# Review of a minibinder against a DUF2577 domain-containing protein

The target is a DUF2577 domain-containing protein.

Target sequence: MSELVGVIQQIVQNTIQAMKLSDKATGTVESVAPLRIKVDDSMQSIPESALILTDTVKERIVPVQNGEGTVIIREGLKPGDKVLMMRVQRGYQYIILSKIT

Starting binder: SNLQKLFEKLERLSFNYLSDIRKELEKKRDKISPEEYKKYQDSLNEIEKKLIYVFEKAKKITSFEGVLEFAMRMTKLVDEMDEIMVQLKAVN

Predicted complex (target, then binder):
Amino acid sequence: MSELVGVIQQIVQNTIQAMKLSDKATGTVESVAPLRIKVDDSMQSIPESALILTDTVKERIVPVQNGEGTVIIREGLKPGDKVLMMRVQRGYQYIILSKIT
Amino acid sequence: SNLQKLFEKLERLSFNYLSDIRKELEKKRDKISPEEYKKYQDSLNEIEKKLIYVFEKAKKITSFEGVLEFAMRMTKLVDEMDEIMVQLKAVN
């Protein structure tokens, strides 16, 4: 459930912060269709093509086999969400590691 | 440490959730086929083995790649548990 994923995100945040990694960054979601994330303390806005999402921040929807409809078991990113990121490939791409809660 | 407490909390919550799903499965046993019951049991047993493995590996995380792998494996396992619980809750 969402509590479990929230604890996973807390572990990622605390582990990465303890490692003092120089390529970590934080960002704020500007939009979701298309996905754009602004790097905090920067004028840089990262387009969807430069973002690699981890599963913790992806929407998860499950169809109900014995009934009708779907269930959203994890909501995706929303405008205003804060995210922990890692710059990779010399800053050409950003991996979105977790939401910051 | 605070990080150790978070790992212990996640482990406890994960196995408690697995236990809750097993209880839901037993509650619905008479409303699903024996083949479906066995399929759910096998899936839950596999998830349990993977949870044990992932938390054993978590004790040795020292790198960015290790943190990513842990997060990916755990999120997938949580998603699998959620999917099973959604299906079981839908059984009338």
């Amino acid at each position: 459930m969402s509590e479990l994923v929230g604890v996973i995100q807390q572990i990622v945040q605390n582990t990465i912060q303890a490692m003092k990694l120089s390529d970590k960054a934080t960002g704020t979601v500007e939009s979701v269709a298309p996905l754009r994330i602004k790097v905090d303390d920067s004028m840089q806005s990262i387009p969807e093509s430069a973002l690699i999402l981890t599963d913790t921040v992806k929407e998860r929807i499950v169809p109900v086999q014995n009934g009708e409809g779907t269930v959203i078991i994890r909501e995706g990113l929303k405008p205003g969400d804060k995210v922990l990121m890692m710059r990779v490939q010399r800053g050409y791409q950003y991996i979105i590691l977790s939401k910051i809660t | 440490s605070n990080l150790q407490k978070l790992f212990e909390k996640l482990e406890r919550l994960s196995f408690n959730y697995l236990s809750d799903i097993r209880k839901e499965l037993e509650k619905k046993r008479d409303k699903i086929s024996p083949e479906e019951y066995k399929k759910y049991q096998d899936s839950l047993n596999e998830i349990e083995k993977k949870l044990i493995y992932v938390f054993e590996k978590a004790k040795k995380i020292t790198s960015f790649e290790g943190v990513l792998e842990f997060a990916m494996r755990m999120t997938k396992l949580v998603d699998e548990m959620d999917e099973i619980m959604v299906q079981l809750k839908a059984v009338n």

Every structure and every change in binding described here is a prediction, not a measurement.

(1) If the starting binder, the first template, is given D79S, it will likely bind the target worse. D79, on binder helix 3, forms salt bridges with target R60 and R74. The mutant cannot be placed reliably on the target, so its contacts are unknown, but losing a negative charge beside these arginines is a plausible cause.

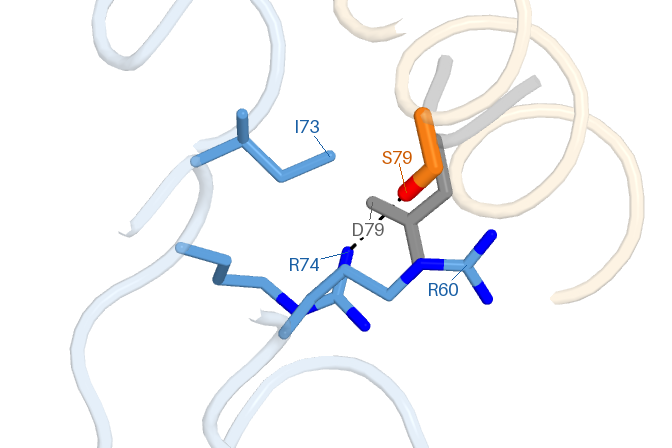
D79S beside target R60, I73 and R74, with the old side chain gray, the new one orange and target residues blue. These views use one predicted model apiece and draw its polar contacts as dashes; the text goes by what most predictions agree on, which may be fewer bonds.

(2) On this prediction, T75E/D79Y would make binding weaker. In the template, T75 on helix 3 rests against target D55 and T56. Again no dependable complex emerges. Glutamate may be repelled by target D55, and tyrosine cannot replace the aspartate's charge, but the effects are not separated.

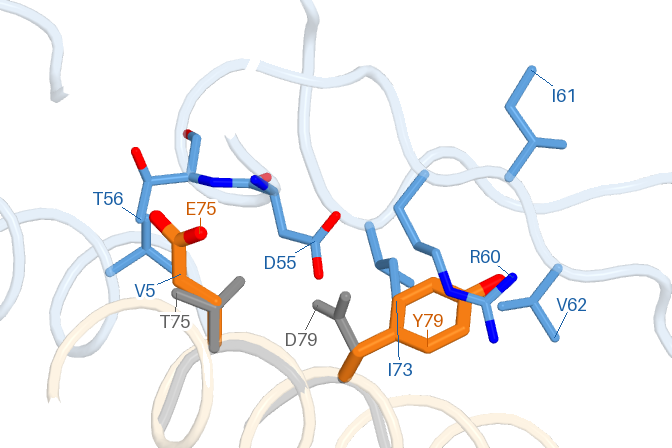
T75E/D79Y laid onto the template's pose, near target D55, T56, R60 and I73.

(3) A71I, compared with the template, produces tighter predicted binding. The alanine, on binder helix 3, only grazes target I8, V12 and T56, whereas isoleucine packs against target V12, T54, T56 and L97. It probably fills an underused, largely hydrophobic space. Nearby contacts shift: binder F64 trades target L21 for I95, binder V67 reaches target M19, and binder D79 loses its salt bridge to target R60. This mutant becomes the template.

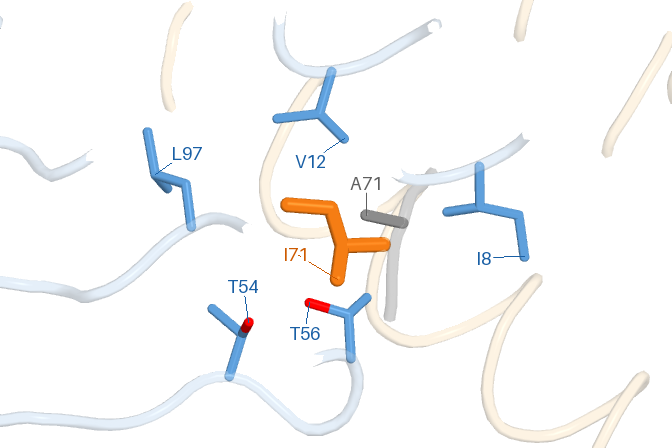
A71I among target I8, V12, T54, T56 and L97.

(4) The I71Y mutant shows reduced binding in the model. Tyrosine keeps contact with target V12, T56 and L97, loses T54 and reaches I8 and Q9. It also hydrogen bonds to target T56 and the L97 backbone. Binder V67, however, loses target I16 and M19, suggesting that the ring is too bulky for the helix to sit as before. Isoleucine stays.

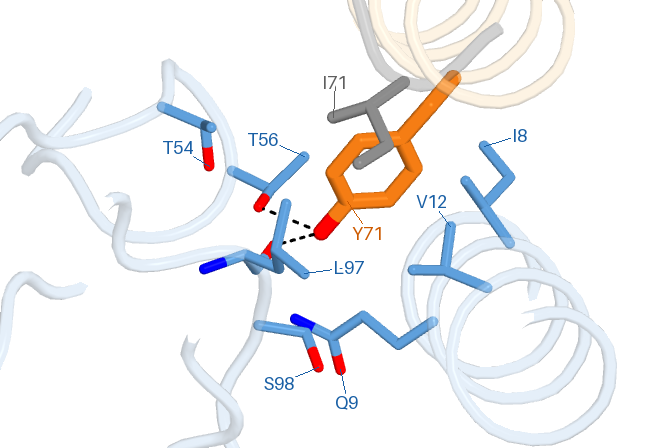
I71Y among target I8, Q9, V12, T54, T56 and L97.

(5) Relative to the template, K9Y/S63K is predicted to favor complex formation. On binder helix 1, Y9 keeps the lysine's contact with target V7 and adds a hydrogen bond to target E3. Binder loop residue 63 only brushes target M19 before and after, while neighboring F64 gains contact with target I16 and L21. Either mutation could be responsible, and both enter the template.

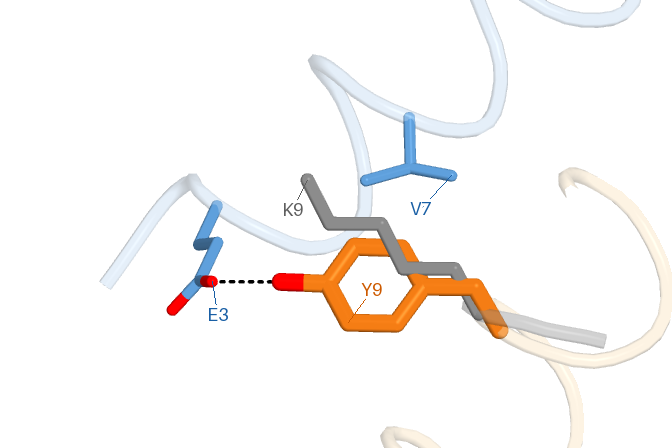
K9Y beside target E3 and V7.

(6) If the template is given Y9R/T75S, it will likely bind the target much worse. Arginine stays against target V7 and replaces the hydrogen bond to target E3 with a salt bridge. Serine, lacking threonine's methyl group, retains only marginal contact with target D55 and T56. The lost packing may matter, though this pair alone cannot apportion the damage.

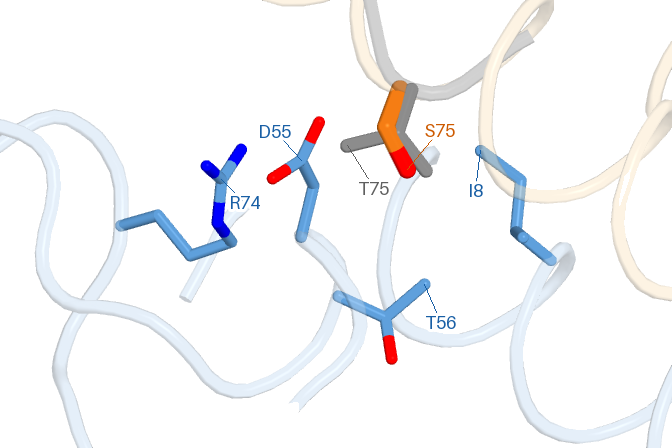
T75S, from Y9R/T75S, near target I8, D55, T56 and R74.

(7) On this prediction, T75S alone would make binding weaker. Packing against target D55 and T56 fades again, which suggests that the methyl group helps the fit. The loss is smaller than in mutant 6, so Y9R appears to add a cost alongside serine, despite its salt bridge.

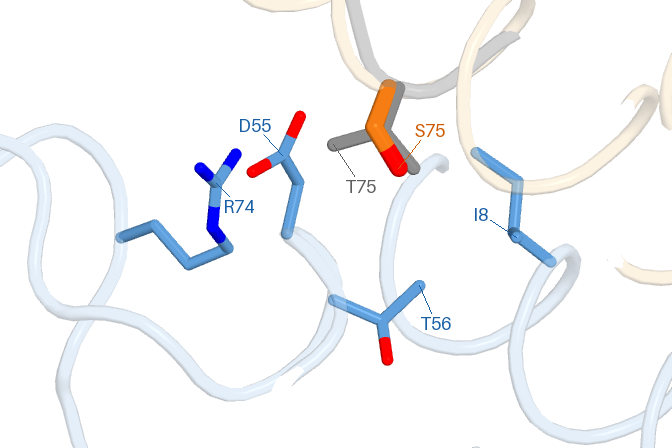
T75S alone, near target I8, D55, T56 and R74.

(8) F7Y/T75D, compared with the template, produces much looser predicted binding. On binder helix 1, Y7 keeps the phenylalanine's contact with target I11 and adds a hydrogen bond to target T15. Binder D75 still lies against target D55 and T56 and hydrogen bonds to the latter's backbone. Meanwhile binder V67 loses target V12, and binder I71 loses target L97. That lost packing, or an acid placed beside target D55, may outweigh the new bonds, but neither mutation is tested alone.

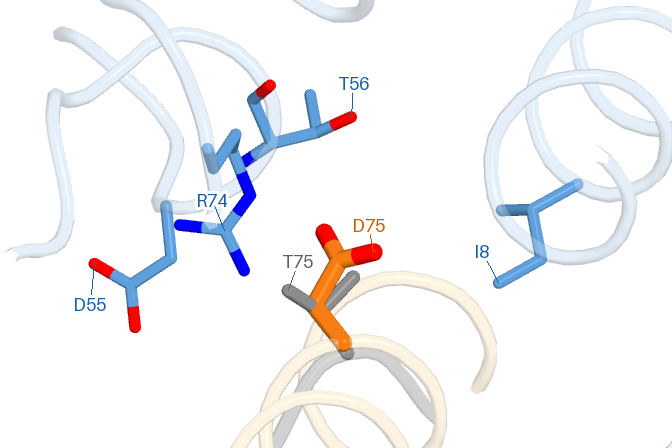
T75D near target I8, D55, T56 and R74.

(9) The Q87N mutant shows essentially unchanged binding in the model. Near the end of binder helix 3, glutamine hydrogen bonds to the backbone of target P63, while the shorter asparagine rests against target Q65 instead. The exchange appears roughly even, and the template keeps Q87.

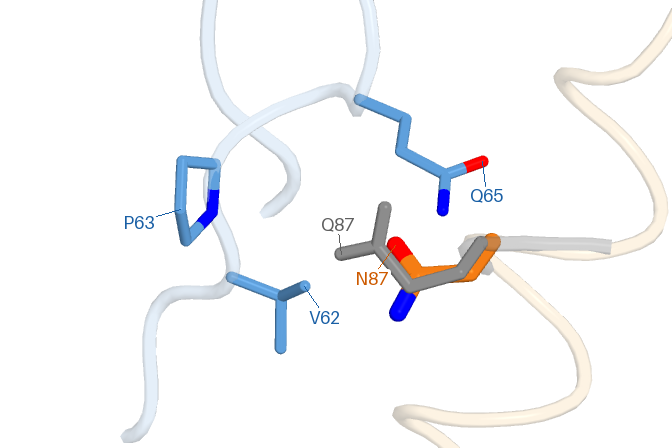
Q87N beside target V62, P63 and Q65.

(10) Relative to the template, L77A/Q87N is predicted to favor complex formation. Binder residue 87 again trades target P63 for Q65. Residue 77, also on binder helix 3, has no consistent target contact as leucine or alanine. Since Q87N alone is neutral, the gain seems to need L77A, by itself or in combination. Direct contacts do not explain it, although binder D79 regains its salt bridge with target R60, perhaps through a small shift of the helix. Both mutations enter the template.

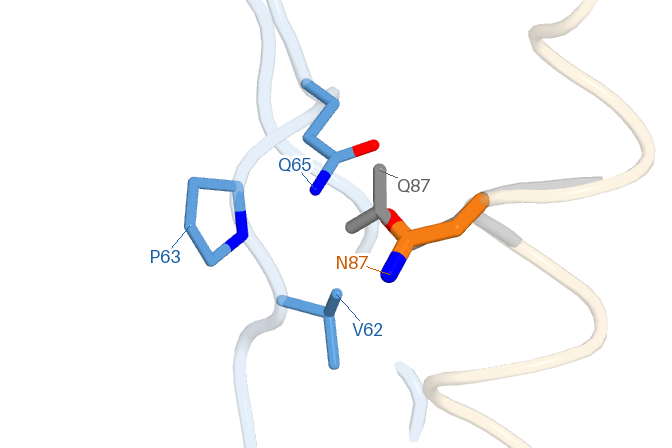
Q87N, from L77A/Q87N, beside target V62, P63 and Q65.

(11) If this template is given Y9R/T75S, it will likely bind the target worse. Arginine again swaps the hydrogen bond to target E3 for a salt bridge. This time serine keeps the threonine's contact with target D55, so local contacts explain little. Farther away, binder V86 loses target V62.

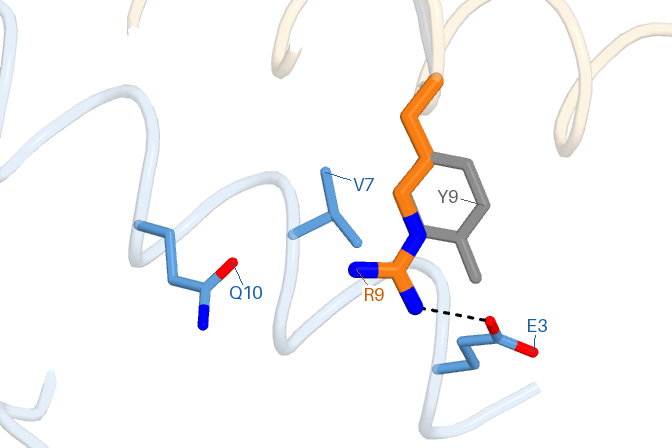
Y9R beside target E3, V7 and Q10.

(12) On this prediction, D79Y/V86W would make binding far weaker. Tyrosine lies against target D55 and R60 and hydrogen bonds to the D55 backbone, but forfeits the salt bridges to target R60 and R74. Farther along binder helix 3, tryptophan keeps the valine's contact with target V62 and trades V71 for Q65 and I73. Binder D82 and E83 lose target I73 and V62, respectively. Lost charge pairing and crowding by the large ring may both contribute.

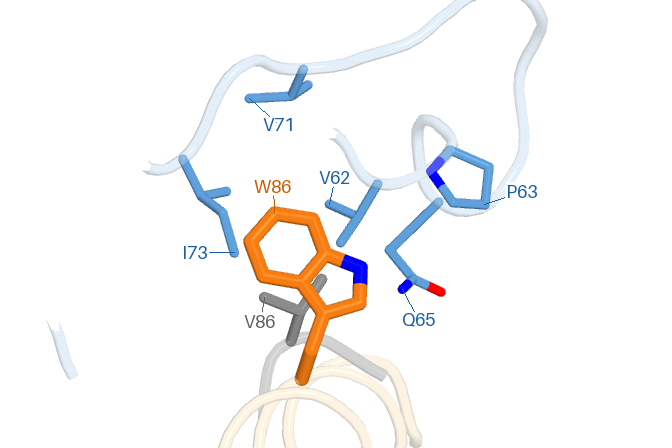
V86W among target V62, P63, Q65, V71 and I73.

(13) D79S/N87E, compared with the template, produces much looser predicted binding. Serine offers only a hydrogen bond to target R74 in place of the salt bridges to R60 and R74. Glutamate scarcely reaches target Q65, where asparagine rests in the template. The result agrees with mutant 1, though the share due to N87E is unknown.

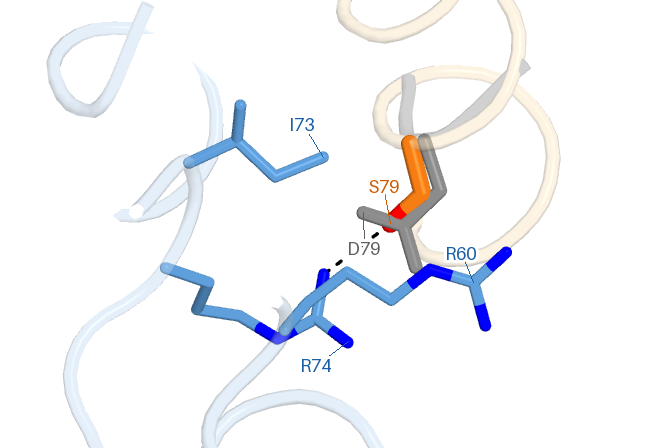
D79S, from D79S/N87E, beside target R60, I73 and R74.

(14) The S14I/D82L mutant shows reduced binding in the model. The mutated positions keep their partners: residue 14 on binder helix 1 still only grazes target L4, and residue 82 on helix 3 still meets target M1 and I73. Elsewhere, binder L10 and Y17 lose target L4, and binder D79 loses its salt bridge to target R60. The cost may therefore be indirect, and it cannot be assigned to either mutation.

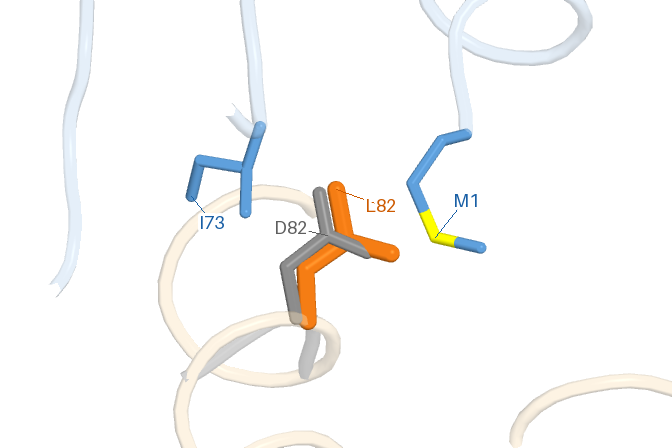
D82L beside target M1 and I73.

(15) Relative to the template, L13E/D79Y is predicted to disfavor complex formation. L13 on binder helix 1 packs against target E3 and L4, whereas glutamate only skims L4, possibly repelled by E3. Tyrosine spreads over target V5, D55, R60, I73 and R74 and hydrogen bonds to the D55 backbone. This broader contact apparently cannot offset the combined loss of leucine packing and aspartate salt bridges.

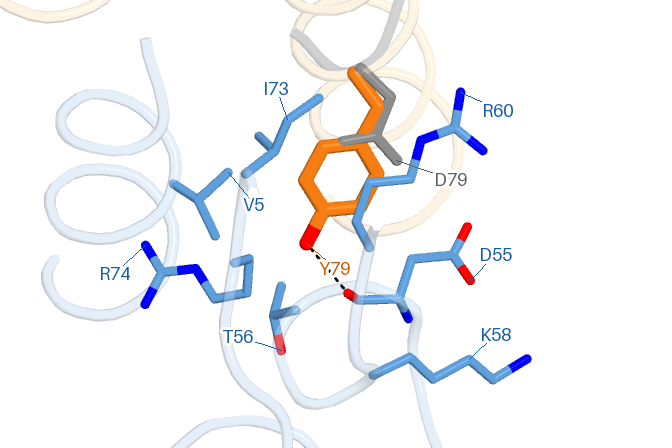
D79Y among target V5, D55, R60, I73 and R74.

(16) If the template is given L6I, it will likely bind the target worse. L6 on binder helix 1 touches target Q10 and I11, while isoleucine reaches only I11. Along the same helix, Y9 loses its hydrogen bond to target E3, L10 loses target L4, and L13 loses target E3. Branching closer to the backbone may disturb how the whole helix sits.

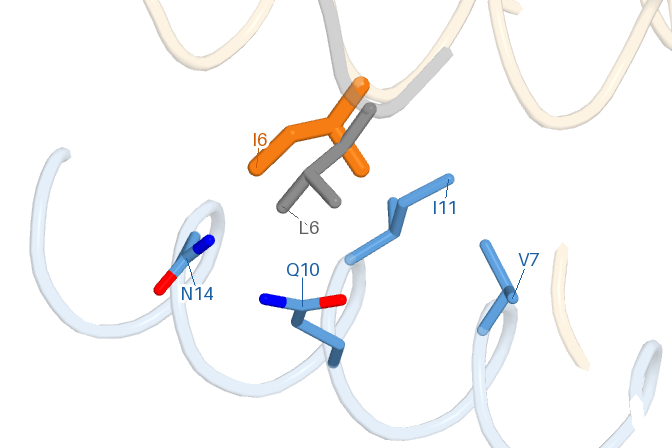
L6I among target V7, Q10, I11 and N14.

The best design overall is mutant 10, which carries K9Y/S63K/A71I/L77A/Q87N. Its complex is modelled with confidence, and it is predicted to bind far better than the starting binder.

Final binder: SNLQKLFEYLERLSFNYLSDIRKELEKKRDKISPEEYKKYQDSLNEIEKKLIYVFEKAKKITKFEGVLEFIMRMTKAVDEMDEIMVNLKAVN

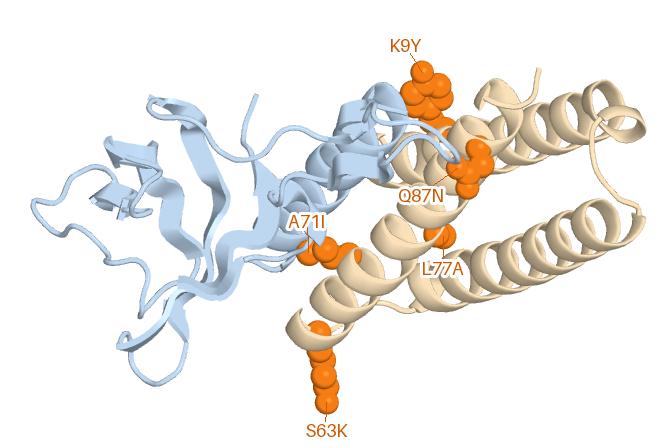
The final complex, with the target pale blue, the binder pale orange and side chains that differ from the start as orange spheres.

The predictions favor a closely fitted hydrophobic face, flanked by acids at the target's arginines. On binder helix 1, L3, L6, F7, L10, L13 and Y17 cover the target helix around L4, V7, I8 and I11. Leucine is preferred to isoleucine at binder position 6, and tyrosine appears preferable to arginine at 9. On binder helix 3, F64, V67, L68, F70, M74 and V78 extend the hydrophobic face, reaching target I16, I95 and L97. Binder position 71 favors the medium-sized isoleucine over alanine or tyrosine, and 75 favors threonine. Binder position 79 favors aspartate, facing target R60 and R74, with binder E83 also pairing with R60. Binder V86 and N87 complete the edge, and alanine appears helpful at 77, away from the interface.

The predictions argue against removing the charge at binder position 79 or shrinking 75 to serine. Acids at 13, 75 or 87, leucine at 82 and tryptophan at 86 also look unfavorable, though each is seen only in a double mutant. An added hydrogen bond or salt bridge is a poor guide to predicted affinity when packing is lost along with it.